# Interface mutations in a nanobody against a STAS domain-containing protein

The target is a STAS domain-containing protein from Actinomycetota, possibly a single domain of it: MGMALVHVTRIGTQVVVRLTGELGDAASAELDRAFDEVRVLASSLVAVDLQDVELVEGAGLDFIARLHACWRVKLLNAPTGLRARLASTG

The starting binder is a nanobody of 115 residues: EVQLVESGGGLVQAGESLRLSCAASGSISEIENAGWYRQPPGKQREGVAAILDDILTFYAESVKGRFAISKANAKNTVYLQMNSLRPEDTAVYYCKVDDERGYYWGQGTQVTVSS

Computed backbone of the complex, before any changes:
Amino acid sequence: MGMALVHVTRIGTQVVVRLTGELGDAASAELDRAFDEVRVLASSLVAVDLQDVELVEGAGLDFIARLHACWRVKLLNAPTGLRARLASTG
Amino acid sequence: EVQLVESGGGLVQAGESLRLSCAASGSISEIENAGWYRQPPGKQREGVAAILDDILTFYAESVKGRFAISKANAKNTVYLQMNSLRPEDTAVYYCKVDDERGYYWGQGTQVTVSS
């Protein structure tokens, strides 16, 4: 089941955004909600956890760029297959 | 103190190319993330291209295949190669860079593409 979930939490002084599933245009509403949560919680650094990501495209990529437009961003736990696919996009 | 200086903007005709540079100076550490953002006339700032943790390279759909972002860490410099420019690429282009201490914005450089 390719359900898209975006979960925002604060761990210590960091805000962590966990992306799960297929993050494309169908997830736009969930991504917008999550961005608003990050804006309320974040101060300087946003970590993006990619462990359970199957695909990031369209709105999902735009979401990560929007985070980078506002904060320092770190990408965490990218799976090997996803990492190879992301490196070849562009 | 860290300062970012963009250069390479200007007035060009549609179909031409420009290369933007963003040189970081001062007490900057190694660049972790870099991106280019633009603000078209009367519109909000939008993402153009970004390199994040050397893992993710993002391009806006409207620029894919025409623009290329790169960075030269030895020079603390970020580049945006812009080919096949169109009038809709007209905007102020801003560089943003992250290091281990925080993030920094440039002052922007105007790119104007006439038909």

Numbering is sequential along each chain and follows no antibody scheme. The target site comprises a helix bearing Leu61, Ile64, Ala65 and His68, a loop at Trp71, a strand from Arg72 to Leu75, and a second helix bearing Arg83 and Leu86. The binder's CDR2 loop covers the leucine-rich side, while CDR1 and CDR3 meet the more polar region around target His68 and Arg72.

All structures and effects on binding are computed, not measured. Each candidate is made from the current lead, the best design so far, and compared with it.

## Leu52 to Ile

Binder Leu52, in CDR2, rests against target Ile64, His68 and Leu75. The Ile variant is predicted to be a stronger binder than the starting design and becomes the current lead. Ile52 retains target His68 and Leu75, and binder Asp53 gains contact with target Lys74. Branching nearer the backbone may seat the loop better.

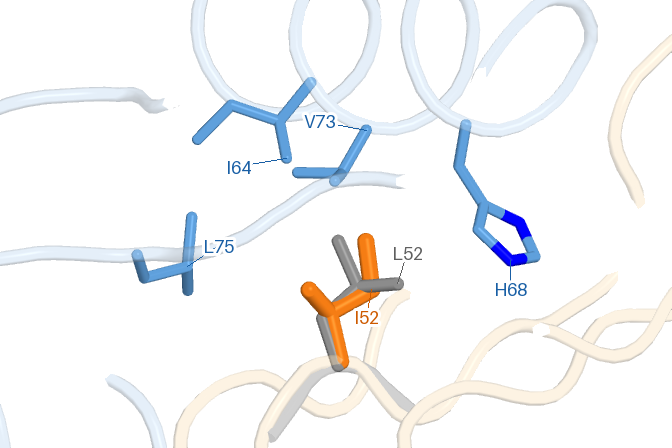
Leu52 to Ile, with the old side chain gray, the new one orange, and target Ile64, His68, Val73 and Leu75 blue. The close-ups each come from a single predicted structure, whose polar contacts are dashed; the text counts only contacts that most of the models share.

## Tyr103 to Phe

In CDR3, binder Tyr103 lies against target Trp71 and Arg72 and hydrogen-bonds to the Cys70 backbone. With Phe here, predicted association is on par with the current lead, which is retained. The ring touches all three residues without the hydrogen bond, suggesting that the hydroxyl adds little.

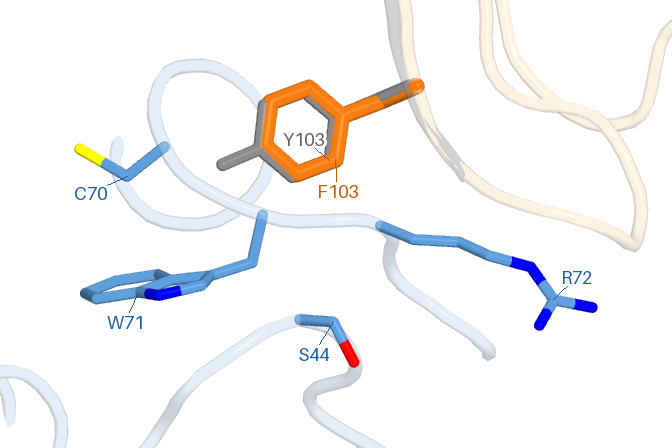
Tyr103 to Phe beside target Cys70, Trp71 and Arg72.

## Phe58 to Leu

Binder Phe58, in CDR2, covers target Leu61 and Ala65. Predicted binding worsens with Leu, so Phe stays. Leu reaches the same residues, but binder framework residue Tyr37 loses its hydrogen bond to the target Ala65 backbone. The broader ring may position the binder better along this helix.

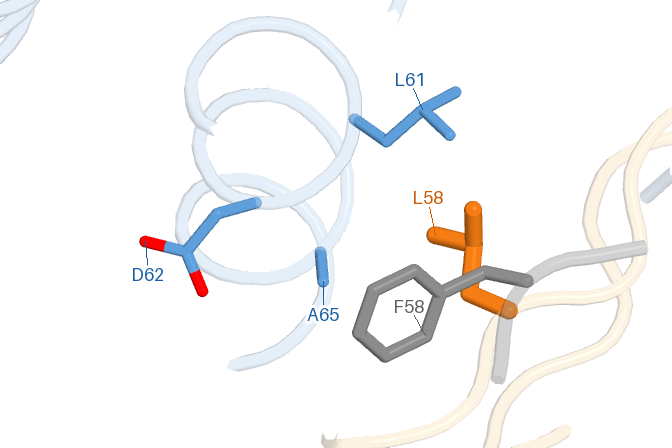
Phe58 to Leu against target Leu61, Asp62 and Ala65.

## Tyr103 to Arg

Arg replaces binder Tyr103, which contacts target Cys70, Trp71 and Arg72. The computation places this candidate far below the current lead. Arg103 keeps the backbone hydrogen bond and touches target Trp71, but loses target Arg72. Repulsion between the two positive side chains is a plausible cause.

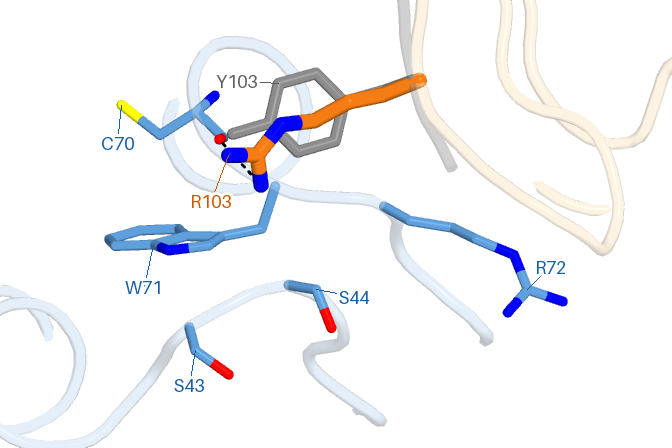
Tyr103 to Arg near target Cys70, Trp71 and Arg72.

## Tyr103 to Asp

The same binder tyrosine, lying on target Trp71 and Arg72, now becomes Asp. The modelled hold on the target is stronger, and Asp103 joins Ile52 in the current lead. Asp only grazes those residues, while binder Glu32 gains a salt bridge to target Lys74 and several other contacts shift. A negative charge probably suits this basic stretch even without close packing.

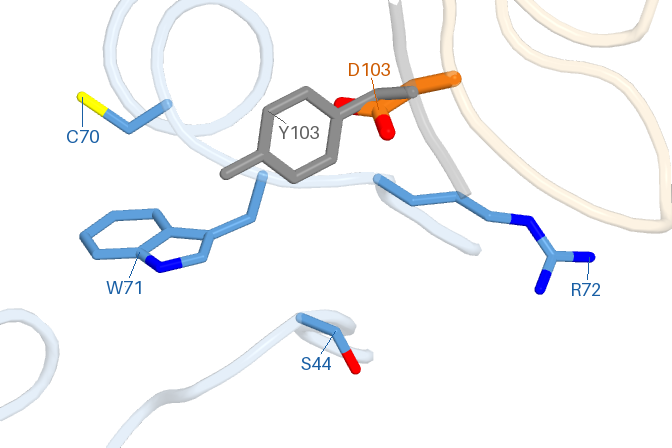
Tyr103 to Asp near target Cys70, Trp71 and Arg72.

## Lys96 to His

Binder Lys96, in CDR3, touches target His68 and hydrogen-bonds to the backbones of His68 and Trp71. The binder bearing His is expected to stick far less well than the current lead. The bond to target Trp71 disappears, as does that between binder Asp98 and target His68. Histidine, shorter and mostly neutral, seems unable to bridge the two backbone sites.

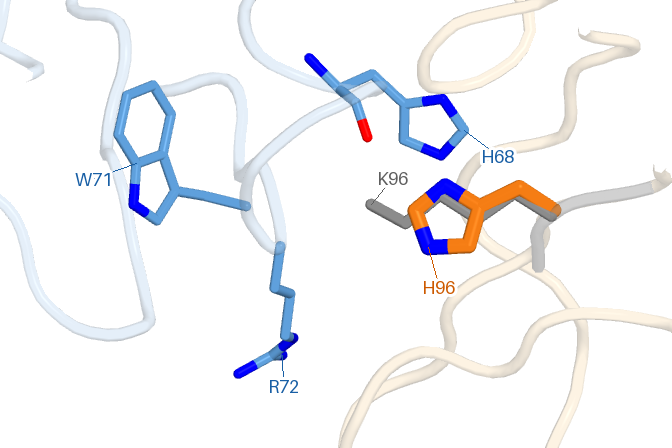
Lys96 to His beside target His68, Trp71 and Arg72.

## Leu56 to Gly

Binder Leu56, in CDR2, sits among target Leu61, Ile64, Leu75 and Leu86. The Gly variant is predicted to be a far weaker binder than the current lead. Glycine makes no lasting target contact, presumably leaving this hydrophobic patch uncovered and the loop more flexible.

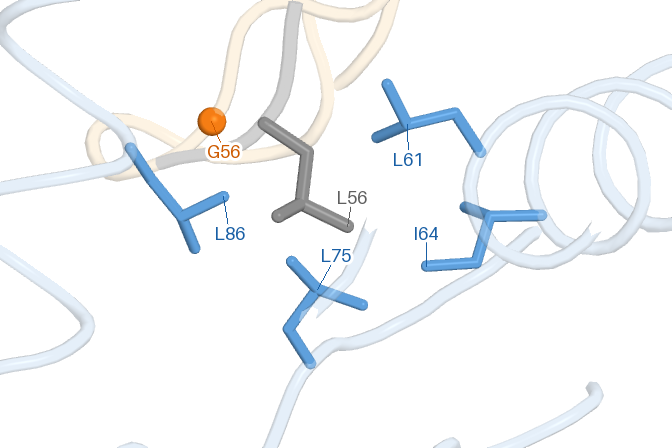
Leu56 to Gly among target Leu61, Ile64, Leu75 and Leu86.

## Phe58 to Leu alongside Asp103

Binder Phe58, now touching target Leu61, Asp62 and Ala65, again becomes Leu. Predicted association is strongly disfavored relative to the current lead. Leu58 exchanges target Asp62 for Ile64, while binder Ile52 loses target Ile64, which it reaches in the current lead, and binder Leu56 loses target Leu61. In both backgrounds, the ring appears to support contacts made by other residues.

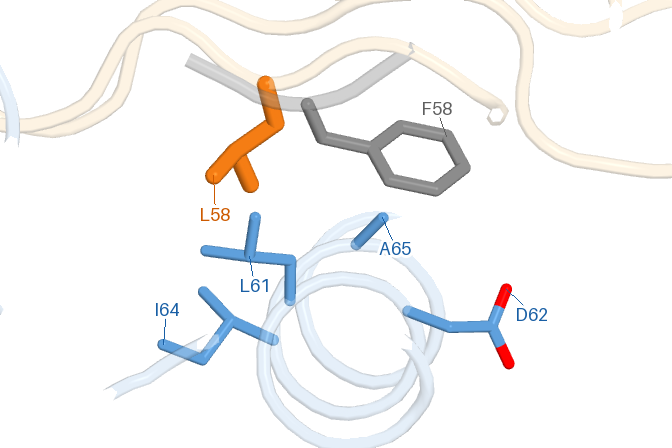
Phe58 to Leu against target Leu61, Asp62, Ile64 and Ala65.

## Asp53 to Leu and Thr57 to Asn

In the binder's CDR2, Asp53 touches target Leu75 and hydrogen-bonds to its backbone, while Thr57 only brushes target Leu61. With Leu53 and Asn57 together, predicted binding worsens greatly. Leu53 keeps the contact but lacks the bond, and Asn57 remains peripheral. Losing that bond is a likely cause, although the two mutations are not tested separately.

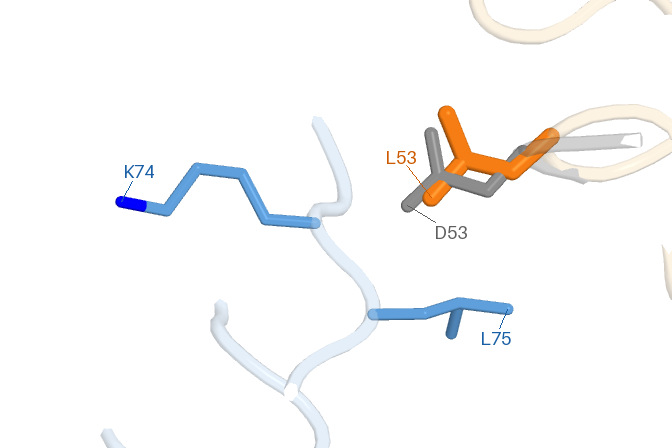
Asp53 to Leu beside target Lys74 and Leu75.

## Ile52 to Val and Ile55 to Phe

Binder Ile52 contacts target Ile64, His68 and Leu75, the last of which also meets binder Ile55 in CDR2. Computed scoring puts the Val52 and Phe55 pair below the current lead. Val52 loses target His68, whereas Phe55 spreads over target Leu75, Ala78, Arg83, Leu86 and Ala87 and forms a backbone hydrogen bond with Ala87. Wider contact thus need not mean a better design, and either mutation could be responsible.

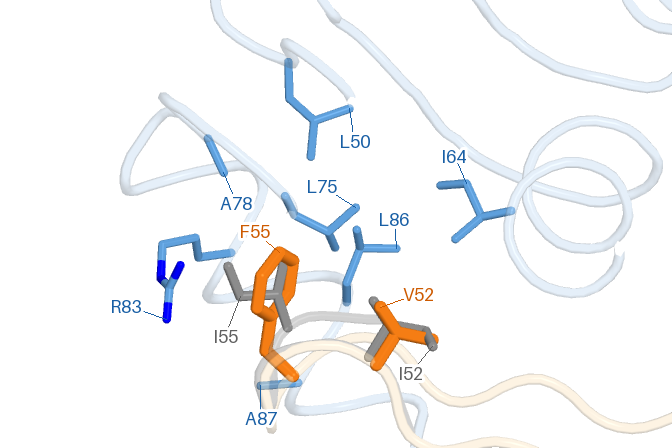
Ile52 to Val and Ile55 to Phe with target Ile64, Leu75, Ala78, Arg83, Leu86 and Ala87.

## Asn33 to Leu

Binder Asn33, in CDR1, touches target His68 and hydrogen-bonds to the Val73 backbone. In the Leu variant, the predicted hold is far weaker. No reliable binding geometry emerges, so new contacts cannot be assigned. A bulky nonpolar group may be poorly tolerated beside the strand's polar backbone.

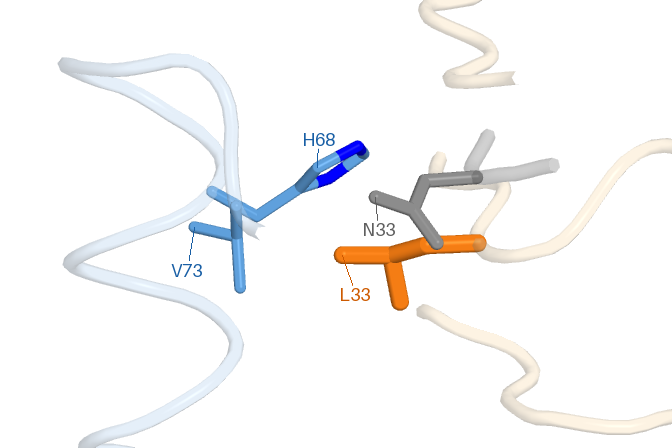
Asn33 to Leu near target His68 and Val73.

## Leu56 to Asp

Asp replaces binder Leu56 amid target Leu61, Ile64, Leu75 and Leu86. This candidate is expected to stick far less well than the current lead, and it cannot be placed on the target with confidence. Burying a charge among hydrocarbon side chains probably costs hydration without supplying a polar partner.

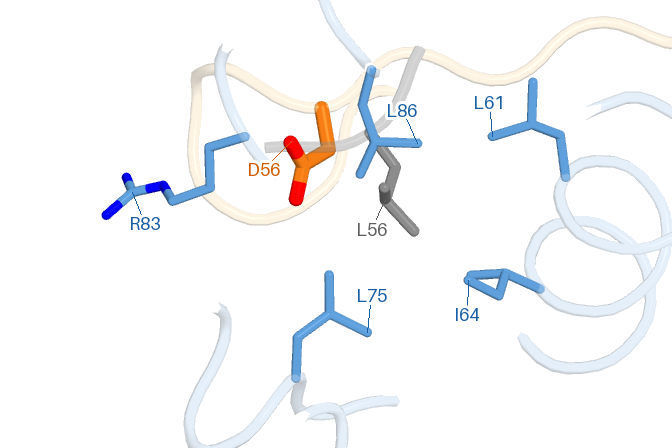
Leu56 to Asp with target Leu61, Ile64, Leu75, Arg83 and Leu86.

## Ile55 to Thr

Binder Ile55 leans on target Leu75. The Thr variant is predicted to be a much weaker binder than the current lead. Thr55 loses that contact and only skims target Arg83 and Leu86, suggesting that it is too small or too polar for this surface.

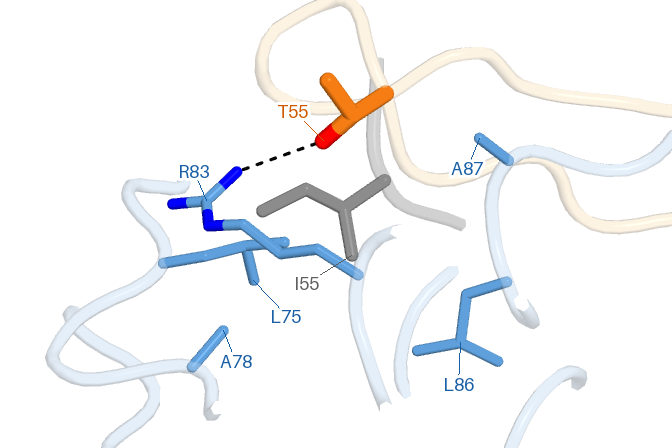
Ile55 to Thr near target Leu75, Arg83 and Leu86.

## Leu56 to Met

Binder Leu56, in contact with target Leu61, Ile64, Leu75 and Leu86, becomes Met. Modelled association is disfavored relative to the current lead, though less severely than with Gly or Asp. Met reaches the same residues, so the contacts do not explain the loss. Its flexible chain may cost more to hold in place.

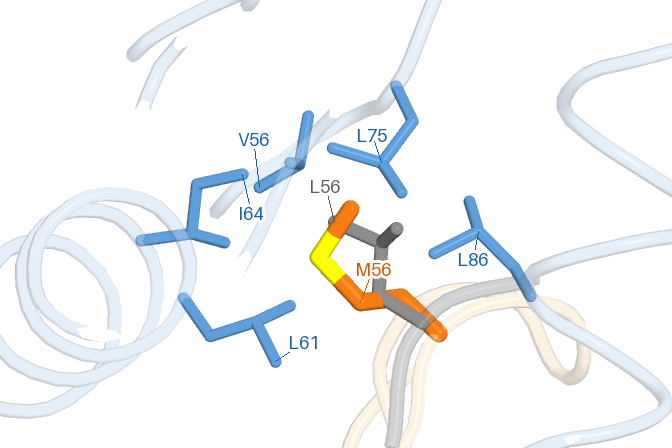
Leu56 to Met among target Leu61, Ile64, Leu75 and Leu86.

## Asn33 to Ser and Asp103 to Phe

Binder Asn33 engages target His68 and the Val73 backbone, while binder Asp103 scarcely meets target Trp71 and Arg72. With Ser33 and Phe103 together, predicted binding improves, and both enter the current lead.

Ser33 gives up the hydrogen bond and makes little contact, while Phe103 restores packing against target Trp71 and Arg72. Binder Tyr37 gains a hydrogen bond to the target Ala69 backbone, and binder Ile52 and Asp53 reach target Val73 and Lys74, respectively, although binder Leu56 loses target Leu75. The smaller serine may let its neighbors settle as the ring adds buried surface, but neither mutation can be credited alone.

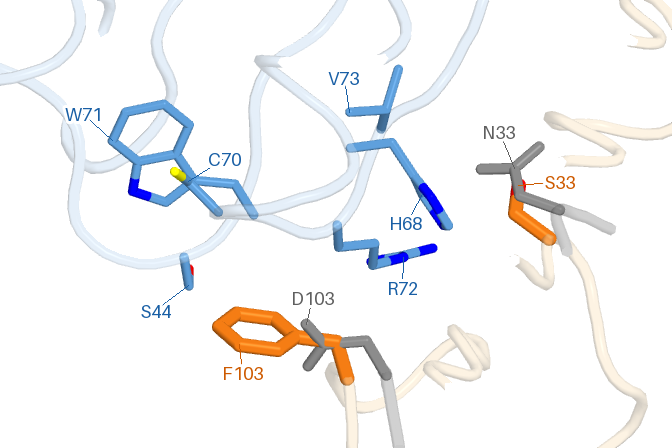
Asn33 to Ser and Asp103 to Phe with target His68, Trp71, Arg72 and Val73.

## Asp98 to Lys

Binder Asp98, in CDR3, lies against target Arg72 and hydrogen-bonds to target His68 and the Val73 backbone. The computation ranks the Lys variant far below the current lead and yields no dependable arrangement of the complex. Reversing the charge probably disrupts these bonds and repels target Arg72.

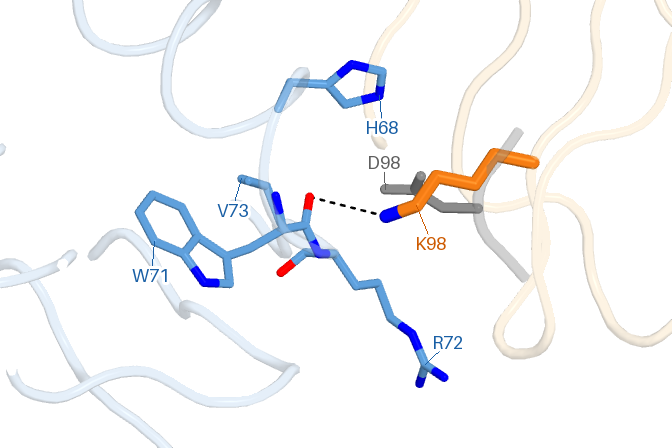
Asp98 to Lys near target His68, Arg72 and Val73.

## Ile52 to Leu

Binder Ile52, now touching target Ile64, His68, Val73 and Leu75, reverts to Leu. The predicted hold on the target is weaker. Leu52 keeps only target His68 and Leu75, and binder Asp53 no longer packs against target Leu75. This agrees with the earlier comparison and suggests a preference for isoleucine's shape, since the two side chains are isomers.

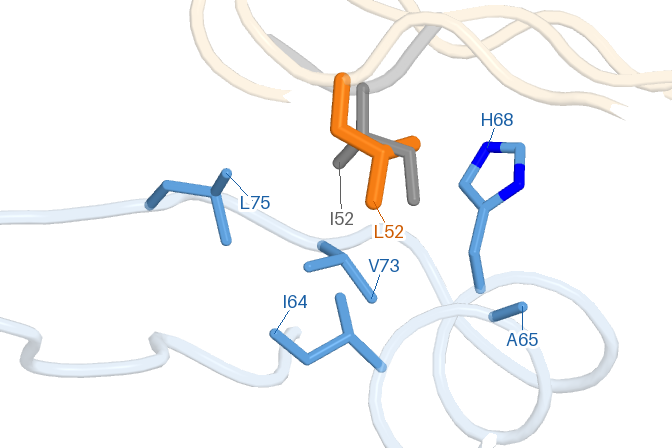
Ile52 to Leu against target Ile64, His68, Val73 and Leu75.

## Ser33 to Asn and Tyr59 to Phe

Binder Ser33 lightly brushes target His68 and Val73, and binder Tyr59, in CDR2, rests on target Gly90. The binder bearing Asn33 and Phe59 is expected to stick far less well than the current lead. Asn33 regains its bond to the target Val73 backbone, but Phe59 hardly reaches target Gly90. Binder Glu32 loses its salt bridge to target Lys74, and binder Ile52 loses target Val73. These losses may outweigh the recovered bond, with each mutation's share unresolved.

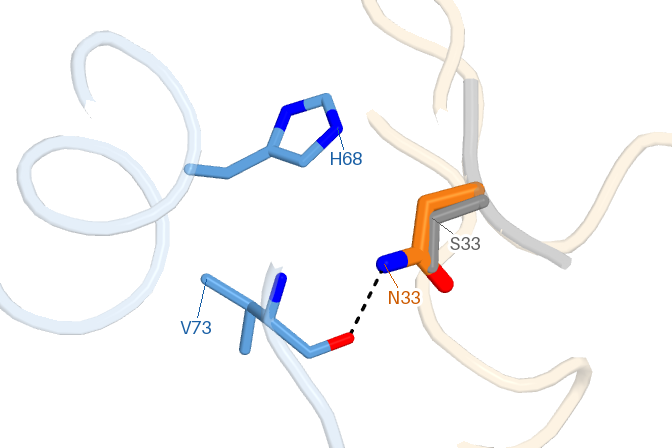
Ser33 to Asn beside target His68 and Val73.

## Asp98 to Val

Val replaces binder Asp98, the partner of target His68, Arg72 and Val73. This variant is predicted to be a far weaker binder than the current lead. Val98 still touches target Arg72 but forms neither hydrogen bond, and binder Tyr37 loses its bond to target His68. Since a neutral replacement also fares badly, the carboxylate itself appears important.

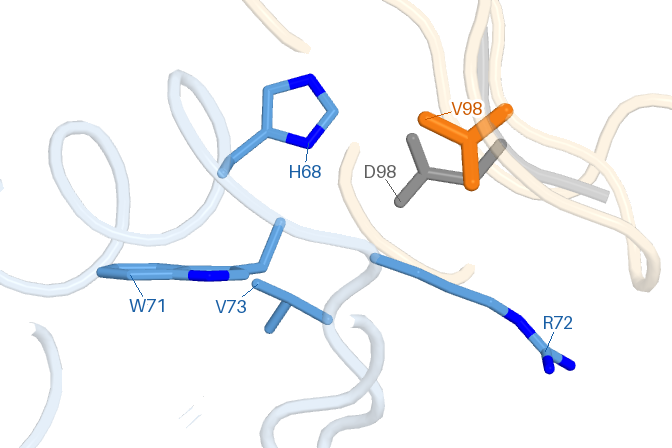
Asp98 to Val near target His68, Arg72 and Val73.

## The final design

The best design overall carries Asn33 to Ser, Leu52 to Ile and Tyr103 to Phe: EVQLVESGGGLVQAGESLRLSCAASGSISEIESAGWYRQPPGKQREGVAAIIDDILTFYAESVKGRFAISKANAKNTVYLQMNSLRPEDTAVYYCKVDDERGFYWGQGTQVTVSS

It is predicted to bind far better than the starting nanobody, and its interface is modelled with confidence.

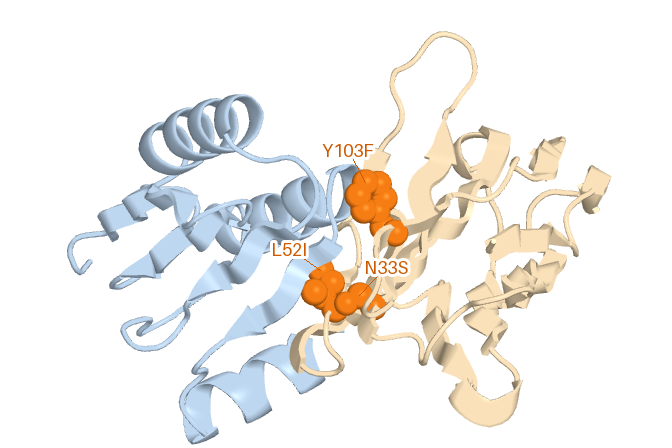
The final complex, with the target pale blue, the binder pale orange, and the mutated side chains Ser33, Ile52 and Phe103 as orange spheres.

On the target's hydrophobic side, the predictions favor nonpolar CDR2 side chains of particular shapes: Ile52, Ile55, Leu56 and an aromatic Phe58. Small or polar replacements at binder positions 55 and 56 are heavily penalized, and even the conservative Leu52, Met56 and Leu58 are disfavored.

From target His68 to Leu75, the predictions favor polar groups that can bond to the backbone and complement the basic strand. Binder Lys96 and Asp98 have the clearest support, with Asp53 implicated only through a paired mutation. Binder Glu32 forms salt bridges to target Arg72 and Lys74, and binder framework residues Tyr37 and Trp105 meet target Ala69, though none of these three is varied.

At binder position 103, Asp is favored over Tyr when position 33 is Asn, and Phe combined with a small Ser33 is favored further. The predictions argue against positive charge at binder positions 98 and 103, beside target Arg72, and against nonpolar replacements at binder positions 33 and 98.